Designing a minibinder against ribosomal protein bL25

How can a small protein grip a surface that mixes positive charge, exposed backbone and nonpolar side chains? That is the problem at this site on the L25 domain of bL25, a protein of the bacterial large ribosomal subunit. An arginine-rich helix and loop lie near a glycine-rich loop and a sheet bearing aromatic, aliphatic and acidic groups.

The target sequence is: MAGEIVLTARERPCSERGKRRVRRLRRQGFIPAVLYGRGIVGSLPIKVALKEVQHLATQHSLSIGTPVRLRIHRETGEVTEFEAVIQEIQHDPLALTWLHFDFFVPTQQREISEAVLATAVSSAG

The starting minibinder, 82 residues long, is: QIYFRIPVNMDYEDFYDAYDELLSIVNGVVGGRYSFYIKRKPAEPGEPYYSYDVYFFDDPSLAEVEAIEEEVREAFEDYLNN

Predicted structure:
């Protein structure tokens, strides 16, 4: 079922950046993640809710290359959106537990072009 | 693509946890000059350790990467040793 995947994320503040904070994040129902690519200074540490990812996984195939609209709640209170792809997924080797996501914002408008918008015929290699 | 490696001798739980600290260190050293990502390389059969591979977009010069690497290694070693 093709559809736009929208995922809410939150920028992780300095208070969540201390030693062993990642384990606390996972216990609180979040998956640590990172966003990088076009328009991103350095690499942006974020988190996503486990329940939201689990829900999306029942409706979509969440794999490397899957496009996602990330709605980022910044520490400032501002909300910014990025058209990203899932670049990498780290799994627990024995469980369905996601350990970490990498999201990548491509440098080109690959996902939407004038030639593709009205005649979305996928013959691209 | 230019990158550098930081091999580490940790168990996998510490390896994945320390990634977040390394991410903060690299962000601080780079200071917004480059977009980058850190690839976690789990130990492969026959290898005694894991590594973090730090990749840069826009291909900084080798000299810049070497300077960044040196500063990152020093800060990360300080973190590991307290």
């Amino acid at each position: 079922m093709a559809g736009e995947i929208v995922l809410t994320a939150r920028e992780r503040p300095c208070s969540e950046r201390g030693k062993r904070r990642v384990r606390r994040l996972r216990r609180q129902g979040f998956i640590p993640a990172v966003l990088y690519g076009r328009g991103i200074v350095g690499s942006l540490p974020i988190k996503v809710a486990l329940k939201e990812v689990q829900h999306l996984a029942t409706q979509h195939s969440l794999s490397i290359g899957t496009p996602v609209r990330l709605r980022i709640h910044r520490e400032t209170g501002e909300v910014t959106e990025f058209e990203a792809v899932i670049q990498e997924i780290q799994h627990d080797p024995l469980a369905l537990t996601w350990l970490h996501f990498d999201f990548f914002v491509p440098t080109q408008q690959r996902e939407i072009s004038e030639a593709v918008l009205a005649t979305a015929v996928s013959s691209a290699g | 693509q230019i990158y550098f490696r930081i091999p580490v001798n940790m168990d996998y739980e510490d390896f994945y946890d320390a990634y977040d600290e390394l991410l903060s260190i690299v962000n601080g050293v780079v200071g917004g000059r480059y977009s980058f990502y850190i690839k976690r390389k789990p130990a492969e059969p026959g290898e005694p350790y894991y590594s973090y591979d730090v990749y840069f977009f826009d291909d900084p010069s080798l000299a810049e990467v070497e300077a960044i690497e040196e500063e990152v290694r020093e800060a990360f070693e300080d973190y590991l040793n307290n």

Every structure and outcome here is a computational prediction, with no experimental measurement behind it. The binder initially meets the target mainly through its first helix, its second strand and nearby loops. Each trial edits the best design so far, called the incumbent, and is compared with it.

What happens when the binder takes F57W in a loop and Y79F in its second helix? Predicted affinity falls sharply. Binder residue 57 still rests against target Y36 and F104, and residue 79 against target K19. The larger indole may fit poorly, or the lost hydroxyl may matter, but the unchanged contacts do not explain the fall.

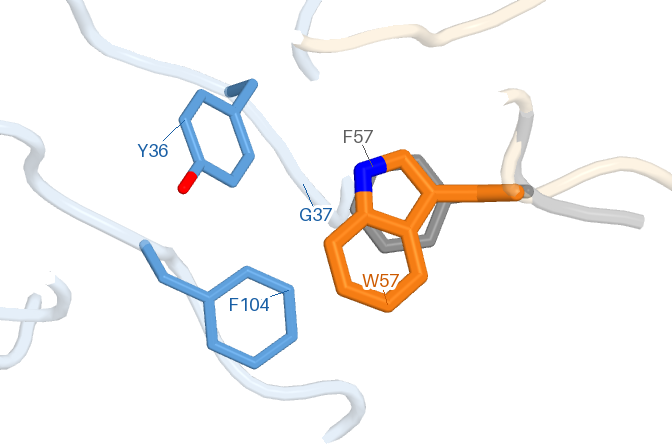
Binder F57W is shown near target Y36, G37 and F104, with the old side chain gray, the new one orange and target residues blue. Each close-up shows one of several predicted models, with close polar atoms joined by dashes; the text follows the consensus of the predictions, so the two can differ.

How does S24D in the first helix fare alongside R40Q in the second strand? Predicted affinity falls. Binder D24 forms a salt bridge with target R17, where serine had no lasting contact. Binder Q40, however, gives up arginine's salt bridge to target D102 and hydrogen bond to H100, and only grazes Q90 and H100. Losing the long, positive side chain may outweigh the new bridge.

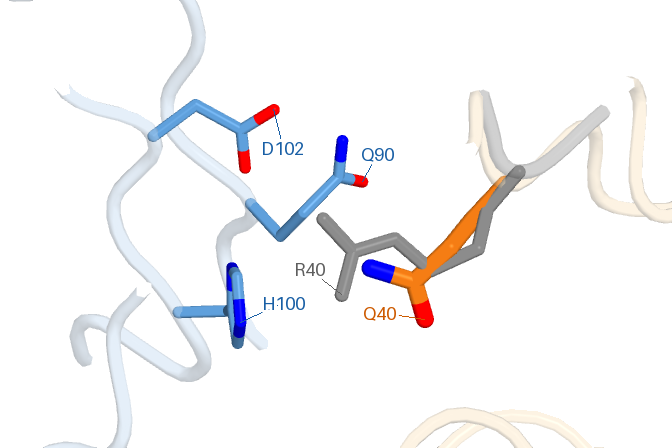
Binder R40Q is shown with target Q90, H100 and D102.

What about S24E, paired with I38H in the second strand? There is a large fall in predicted affinity. Binder E24 lies against target R17 and forms a salt bridge with it, while binder H38 meets target V34 and Y36, where isoleucine only brushed D102. Added contacts do not account for a loss, though partly burying a polar imidazole could be costly.

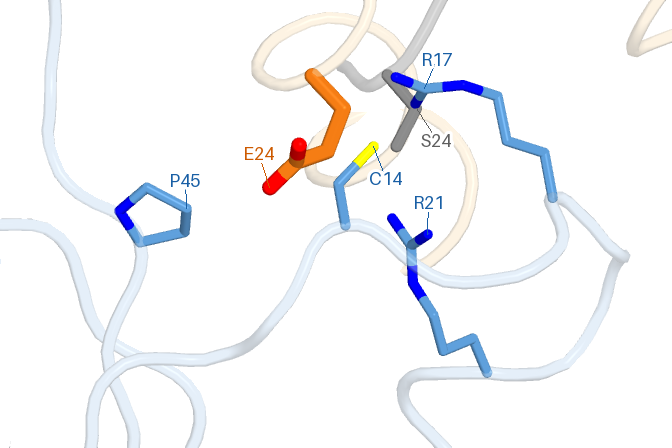
Binder S24E appears among target C14, R17, R21 and P45.

What follows from N27E in the first helix with K39L in the second strand? Predicted affinity falls steeply. Binder residue 27 loses its hydrogen bond to the backbone of target S43, and the backbone bond between binder Y34 and target G42 also disappears. Binder residue 39 trades a faint contact with target E88 for one with Y36. Disturbed pairing along the target's glycine-rich loop is a plausible cause, although neither edit is isolated.

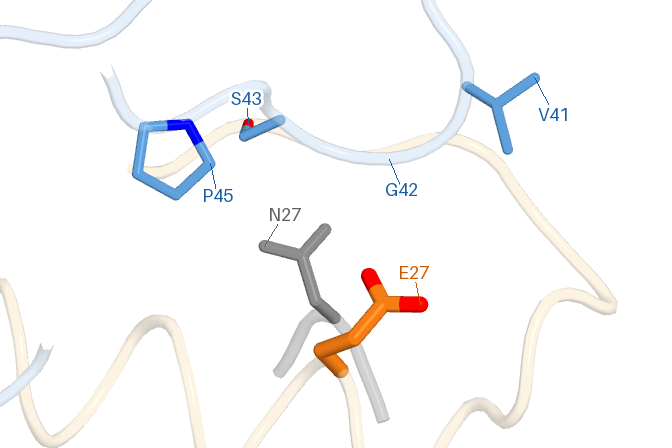
Binder N27E is drawn beside target V41, G42, S43 and P45.

What does L23E do on its own in the first helix? It brings a sharp fall in predicted affinity. Binder L23 sits against target V34 and P45, whereas the variant cannot be placed on the target reliably. A carboxylate is probably a poor match for this nonpolar patch, where it would shed water without gaining a partner.

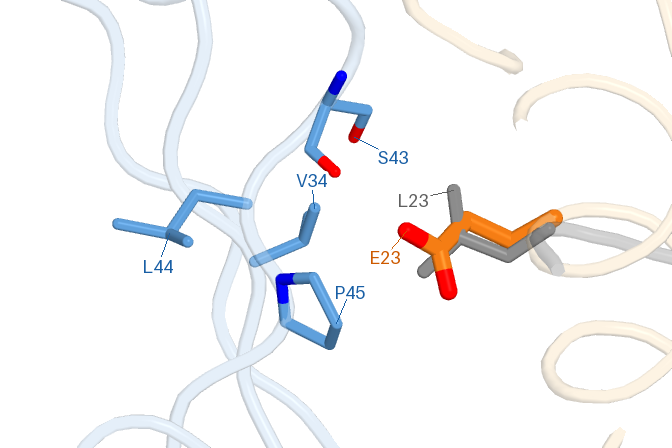
Binder L23E is shown with target V34, S43, L44 and P45.

How does the design respond to Y34F, in the loop before the second strand? Predicted affinity holds about level, and the edit is not kept. Both versions of binder residue 34 bond to target G42 backbone to backbone, an interaction that needs no side-chain hydroxyl.

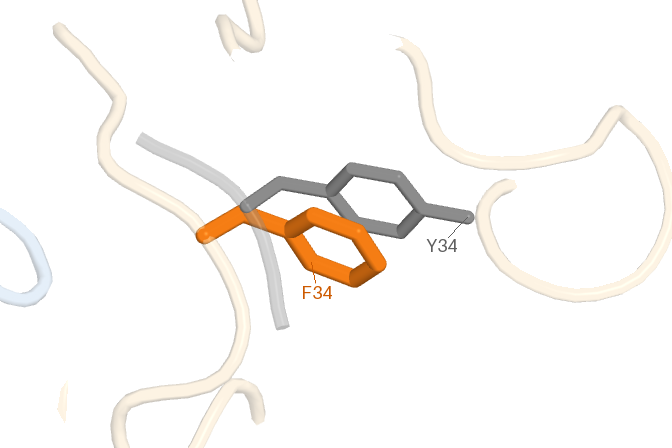
Binder Y34F is shown with no target residue close enough to draw.

What if the second strand takes F36H? Predicted affinity falls a long way. Binder H36 still touches target G42 and keeps a backbone hydrogen bond to S43, but loses phenylalanine's backbone pairing with G42 and its packing against S43. A smaller, more polar ring may hold this strand less well against the target loop.

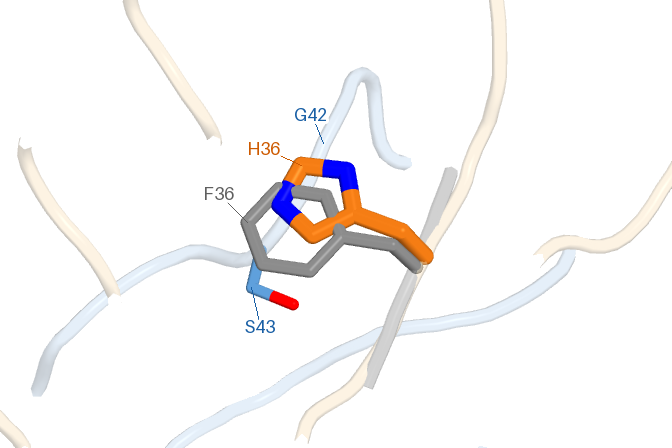
Binder F36H appears beside target G42 and S43.

How do N27D in the first helix and S35M in the following loop fare together? Predicted affinity falls heavily, and no trustworthy bound arrangement emerges. In the incumbent, binder N27 hydrogen-bonds to the target backbone at S43, and binder S35 does so at G37 and G42. Neither new side chain can ordinarily donate such a bond, and methionine needs more room, so either edit could contribute.

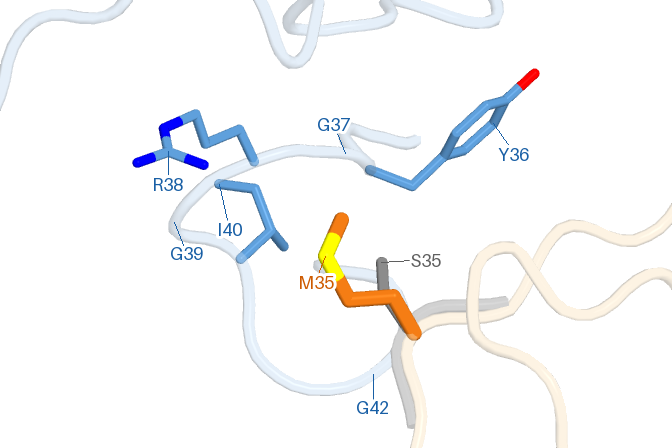
Binder S35M, with the variant laid onto the earlier design's pose, is shown near target Y36, G37, I40 and G42.

And N27D alone? Predicted affinity falls, though less than with the pair. Binder D27 loses the bond to target S43 and only skims R17, G42 and S43. Both acidic replacements at this position lack asparagine's amide donor, which suggests that the target backbone needs one here. The comparison also implies that S35M adds a penalty in the previous trial.

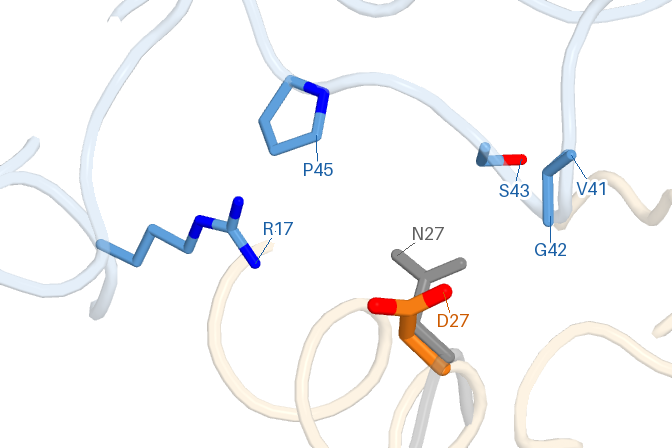
Binder N27D is drawn with target R17, G42, S43 and P45.

What comes of L23V in the first helix with Y79L in the second? Predicted affinity is essentially unchanged, so the starting design remains the incumbent. Binder V23 scarcely reaches target V34 and P45, and binder L79 lets go of target K19. New contacts from binder D17 and E21 around target G18 and K19 may compensate. A smaller nonpolar residue at binder position 23 seems much easier to accommodate than a charge.

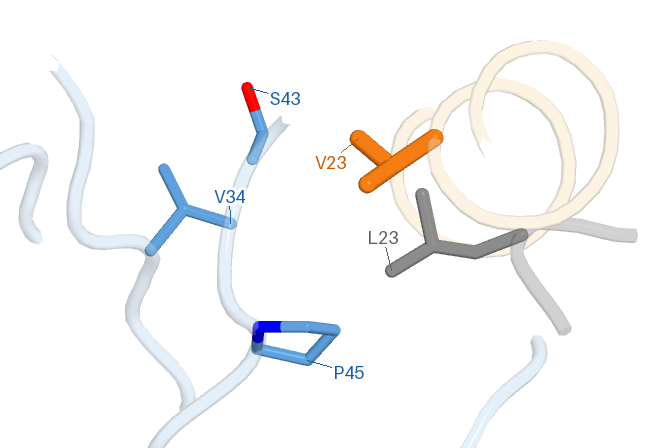
Binder L23V is shown near target V34, S43 and P45.

Back in the second strand, what does F36L do? Predicted affinity falls. Binder L36 retains backbone pairing with target G42 and packing against G42 and S43, but loses the hydrogen bond to S43, while binder L23 comes away from target V34. Leucine costs less than histidine, suggesting that both nonpolar character and phenylalanine's shape matter.

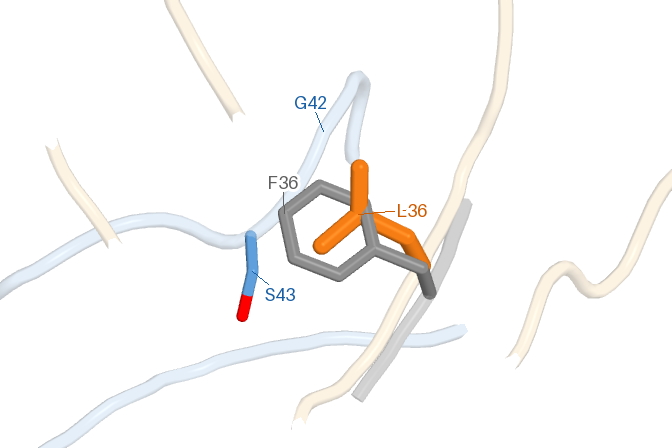
Binder F36L is drawn next to target G42 and S43.

What is the effect of E13D, in the loop before the first helix? Predicted affinity rises, and this variant becomes the incumbent. Binder E13 has a salt bridge with target R23, whereas the shorter D13 has no persistent target partner. Contacts from binder S35 to target G42 and from binder R40 to target Q90 also go. These losses do not explain the gain; aspartate may simply suit the loop's conformation better.

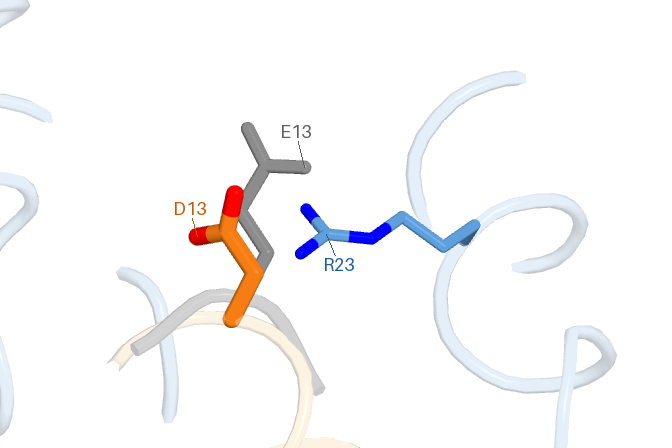
Binder E13D is shown with target R23.

With E13D carried forward, how does R40Q fare alone in the second strand? Predicted affinity falls. In this incumbent, binder R40 forms salt bridges with target E88 and D102, while neutral glutamine makes neither and only brushes Q90 and H100. A new hydrogen bond from binder Y16 to target Q90 apparently does not compensate. This supports a role for positive charge opposite the acidic part of the sheet.

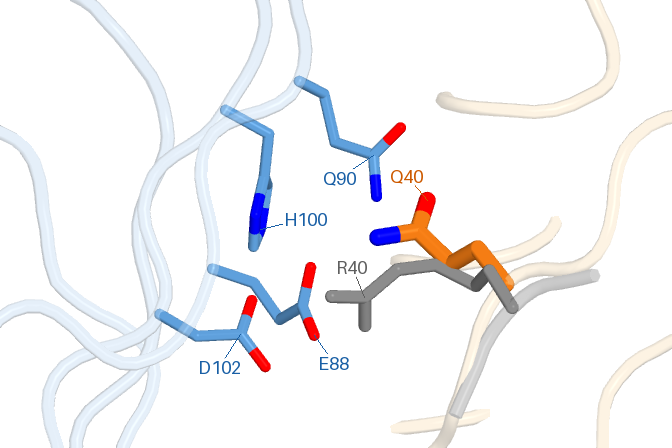
Binder R40Q appears with target E88, Q90, H100 and D102.

What happens with the loop edits Y12L and F57W? The fall in predicted affinity is large. Binder Y12 hydrogen-bonds to the backbone of target H91 and rests on P93 and L99, and leucine keeps none of this. Binder W57 retains target Y36 and F104 but loses G37. F57W has now accompanied two steep falls, which casts suspicion on tryptophan without separating it from its companions.

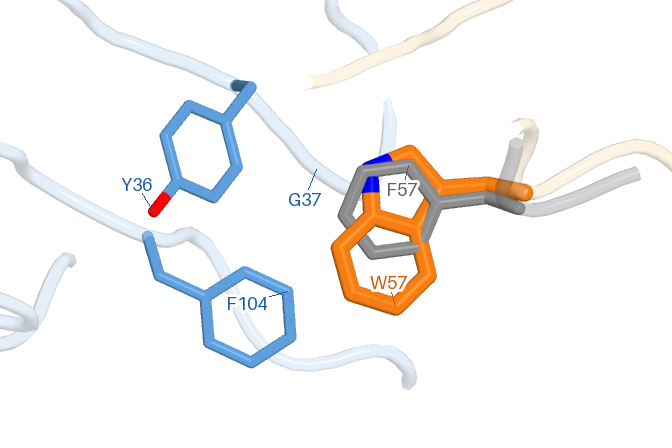
Binder F57W is drawn beside target Y36, G37 and F104.

How does the first helix respond to D17W? Predicted affinity falls. Binder D17 only lightly touches target V22 and R26, whereas tryptophan lies against target K19, V22 and P32. Elsewhere, binder R40 loses its salt bridge to target D102. The extra packing may not repay that loss and the removal of an acid near a strongly positive helix.

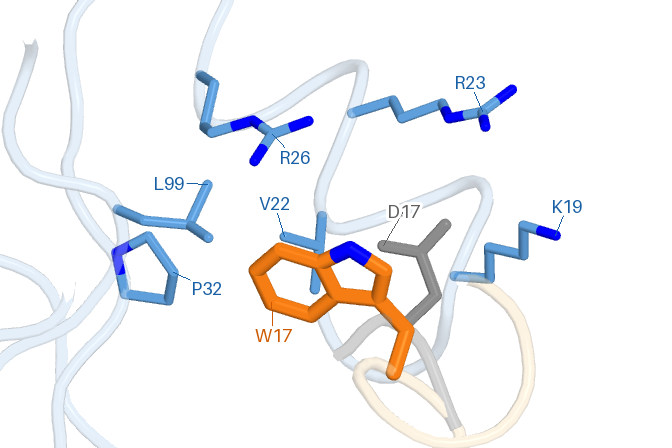
Binder D17W is shown among target K19, V22, R26 and P32.

What does Y37F do in the second strand? Predicted affinity stays about the same, and the incumbent stands. Binder F37 rests against target Y36 just as tyrosine does, and also reaches target A120. The hydroxyl appears to contribute little here.

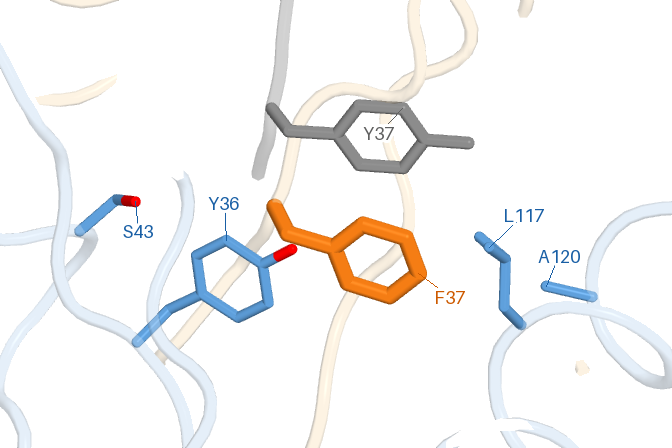
Binder Y37F is drawn with target Y36, S43, L117 and A120.

What do Y19K and S24F do together in the first helix? Predicted affinity rises, and both edits join E13D in the incumbent. Binder K19 keeps tyrosine's contact with target H100 and adds a salt bridge to D102. Binder F24, replacing a serine with no stable contact, nestles among target R12, P13, C14, R17, R21 and P45. Proline rings and the flat faces and hydrocarbon stems of arginines can all suit an aromatic ring.

The binder also shifts on the target. Binder D20 and E21 gain salt bridges to target R21 and R17 respectively, while binder R40 loses its bridge to target D102. Either edit, or both, could be responsible for the improvement.

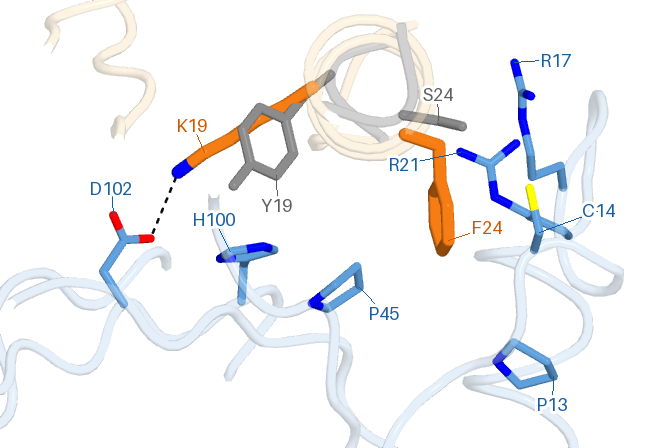
Binder S24F and Y19K are shown with target P13, C14, R17, R21, P45, H100 and D102.

What follows from D17A in the same helix? Predicted affinity falls. Binder D17 now packs against target V22, which alanine hardly reaches, and binder Y16 and K19 both lose their packing on target H100. With a larger and a smaller neutral replacement each faring worse, aspartate's charge or shape probably helps to seat this helix.

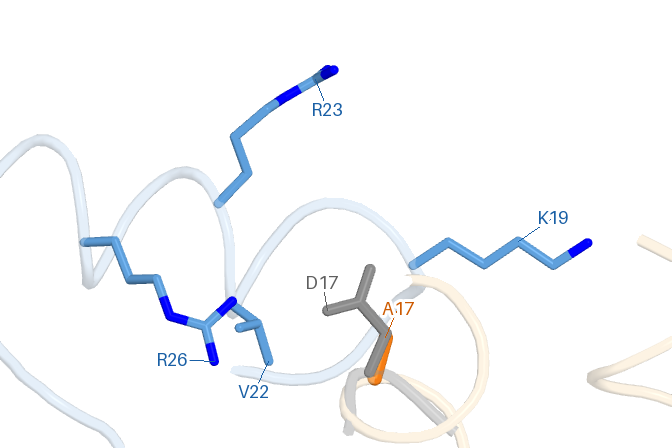
Binder D17A appears near target K19, V22, R23 and R26.

How does Y3E in the first strand fare with the loop edit Y34F? There is a fall in predicted affinity. Binder residue 3 has no lasting target contact in either form, while binder F34 loses the backbone bond to target G42. Because Y34F alone was neutral in the starting design, Y3E is the likelier cause, perhaps through the binder's own fold, but the changed background leaves this uncertain.

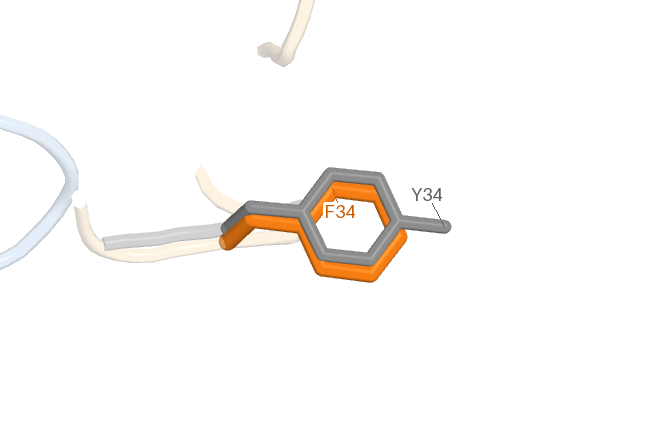
Binder Y34F is shown without any target residue near enough to be drawn.

The best design overall carries E13D, Y19K and S24F, and it has higher predicted affinity than the start and a confidently modelled interface. Its sequence is: QIYFRIPVNMDYDDFYDAKDELLFIVNGVVGGRYSFYIKRKPAEPGEPYYSYDVYFFDDPSLAEVEAIEEEVREAFEDYLNN

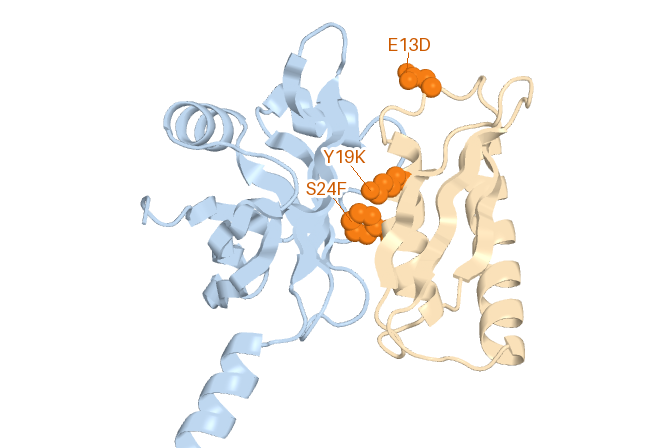
The whole final complex is shown with the target pale blue, the binder pale orange and the side chains changed by E13D, Y19K and S24F as orange spheres.

So what does this target want from a binder? Along the first helix, the predictions favor a nonpolar residue at binder position 23 against target V34 and P45, and acids at binder positions 17, 20 and 21 facing the arginine-rich region. They favor phenylalanine at binder position 24, among the target's prolines and arginines, together with lysine at position 19 opposite target D102. At the glycine-rich loop they favor backbone pairing, supported by binder N27's amide, a small polar S35 and the ring of F36. Binder R40 does better than glutamine where tested, and D13 does better than glutamate for reasons the contacts leave open.

The predictions argue against acids at binder positions 23 and 27, histidine or leucine at 36, and tryptophan or alanine at 17. Tryptophan at 57 and acids at 24 are also suspect, though tested only alongside other edits. An added salt bridge or a larger contact patch does not by itself ensure higher predicted affinity.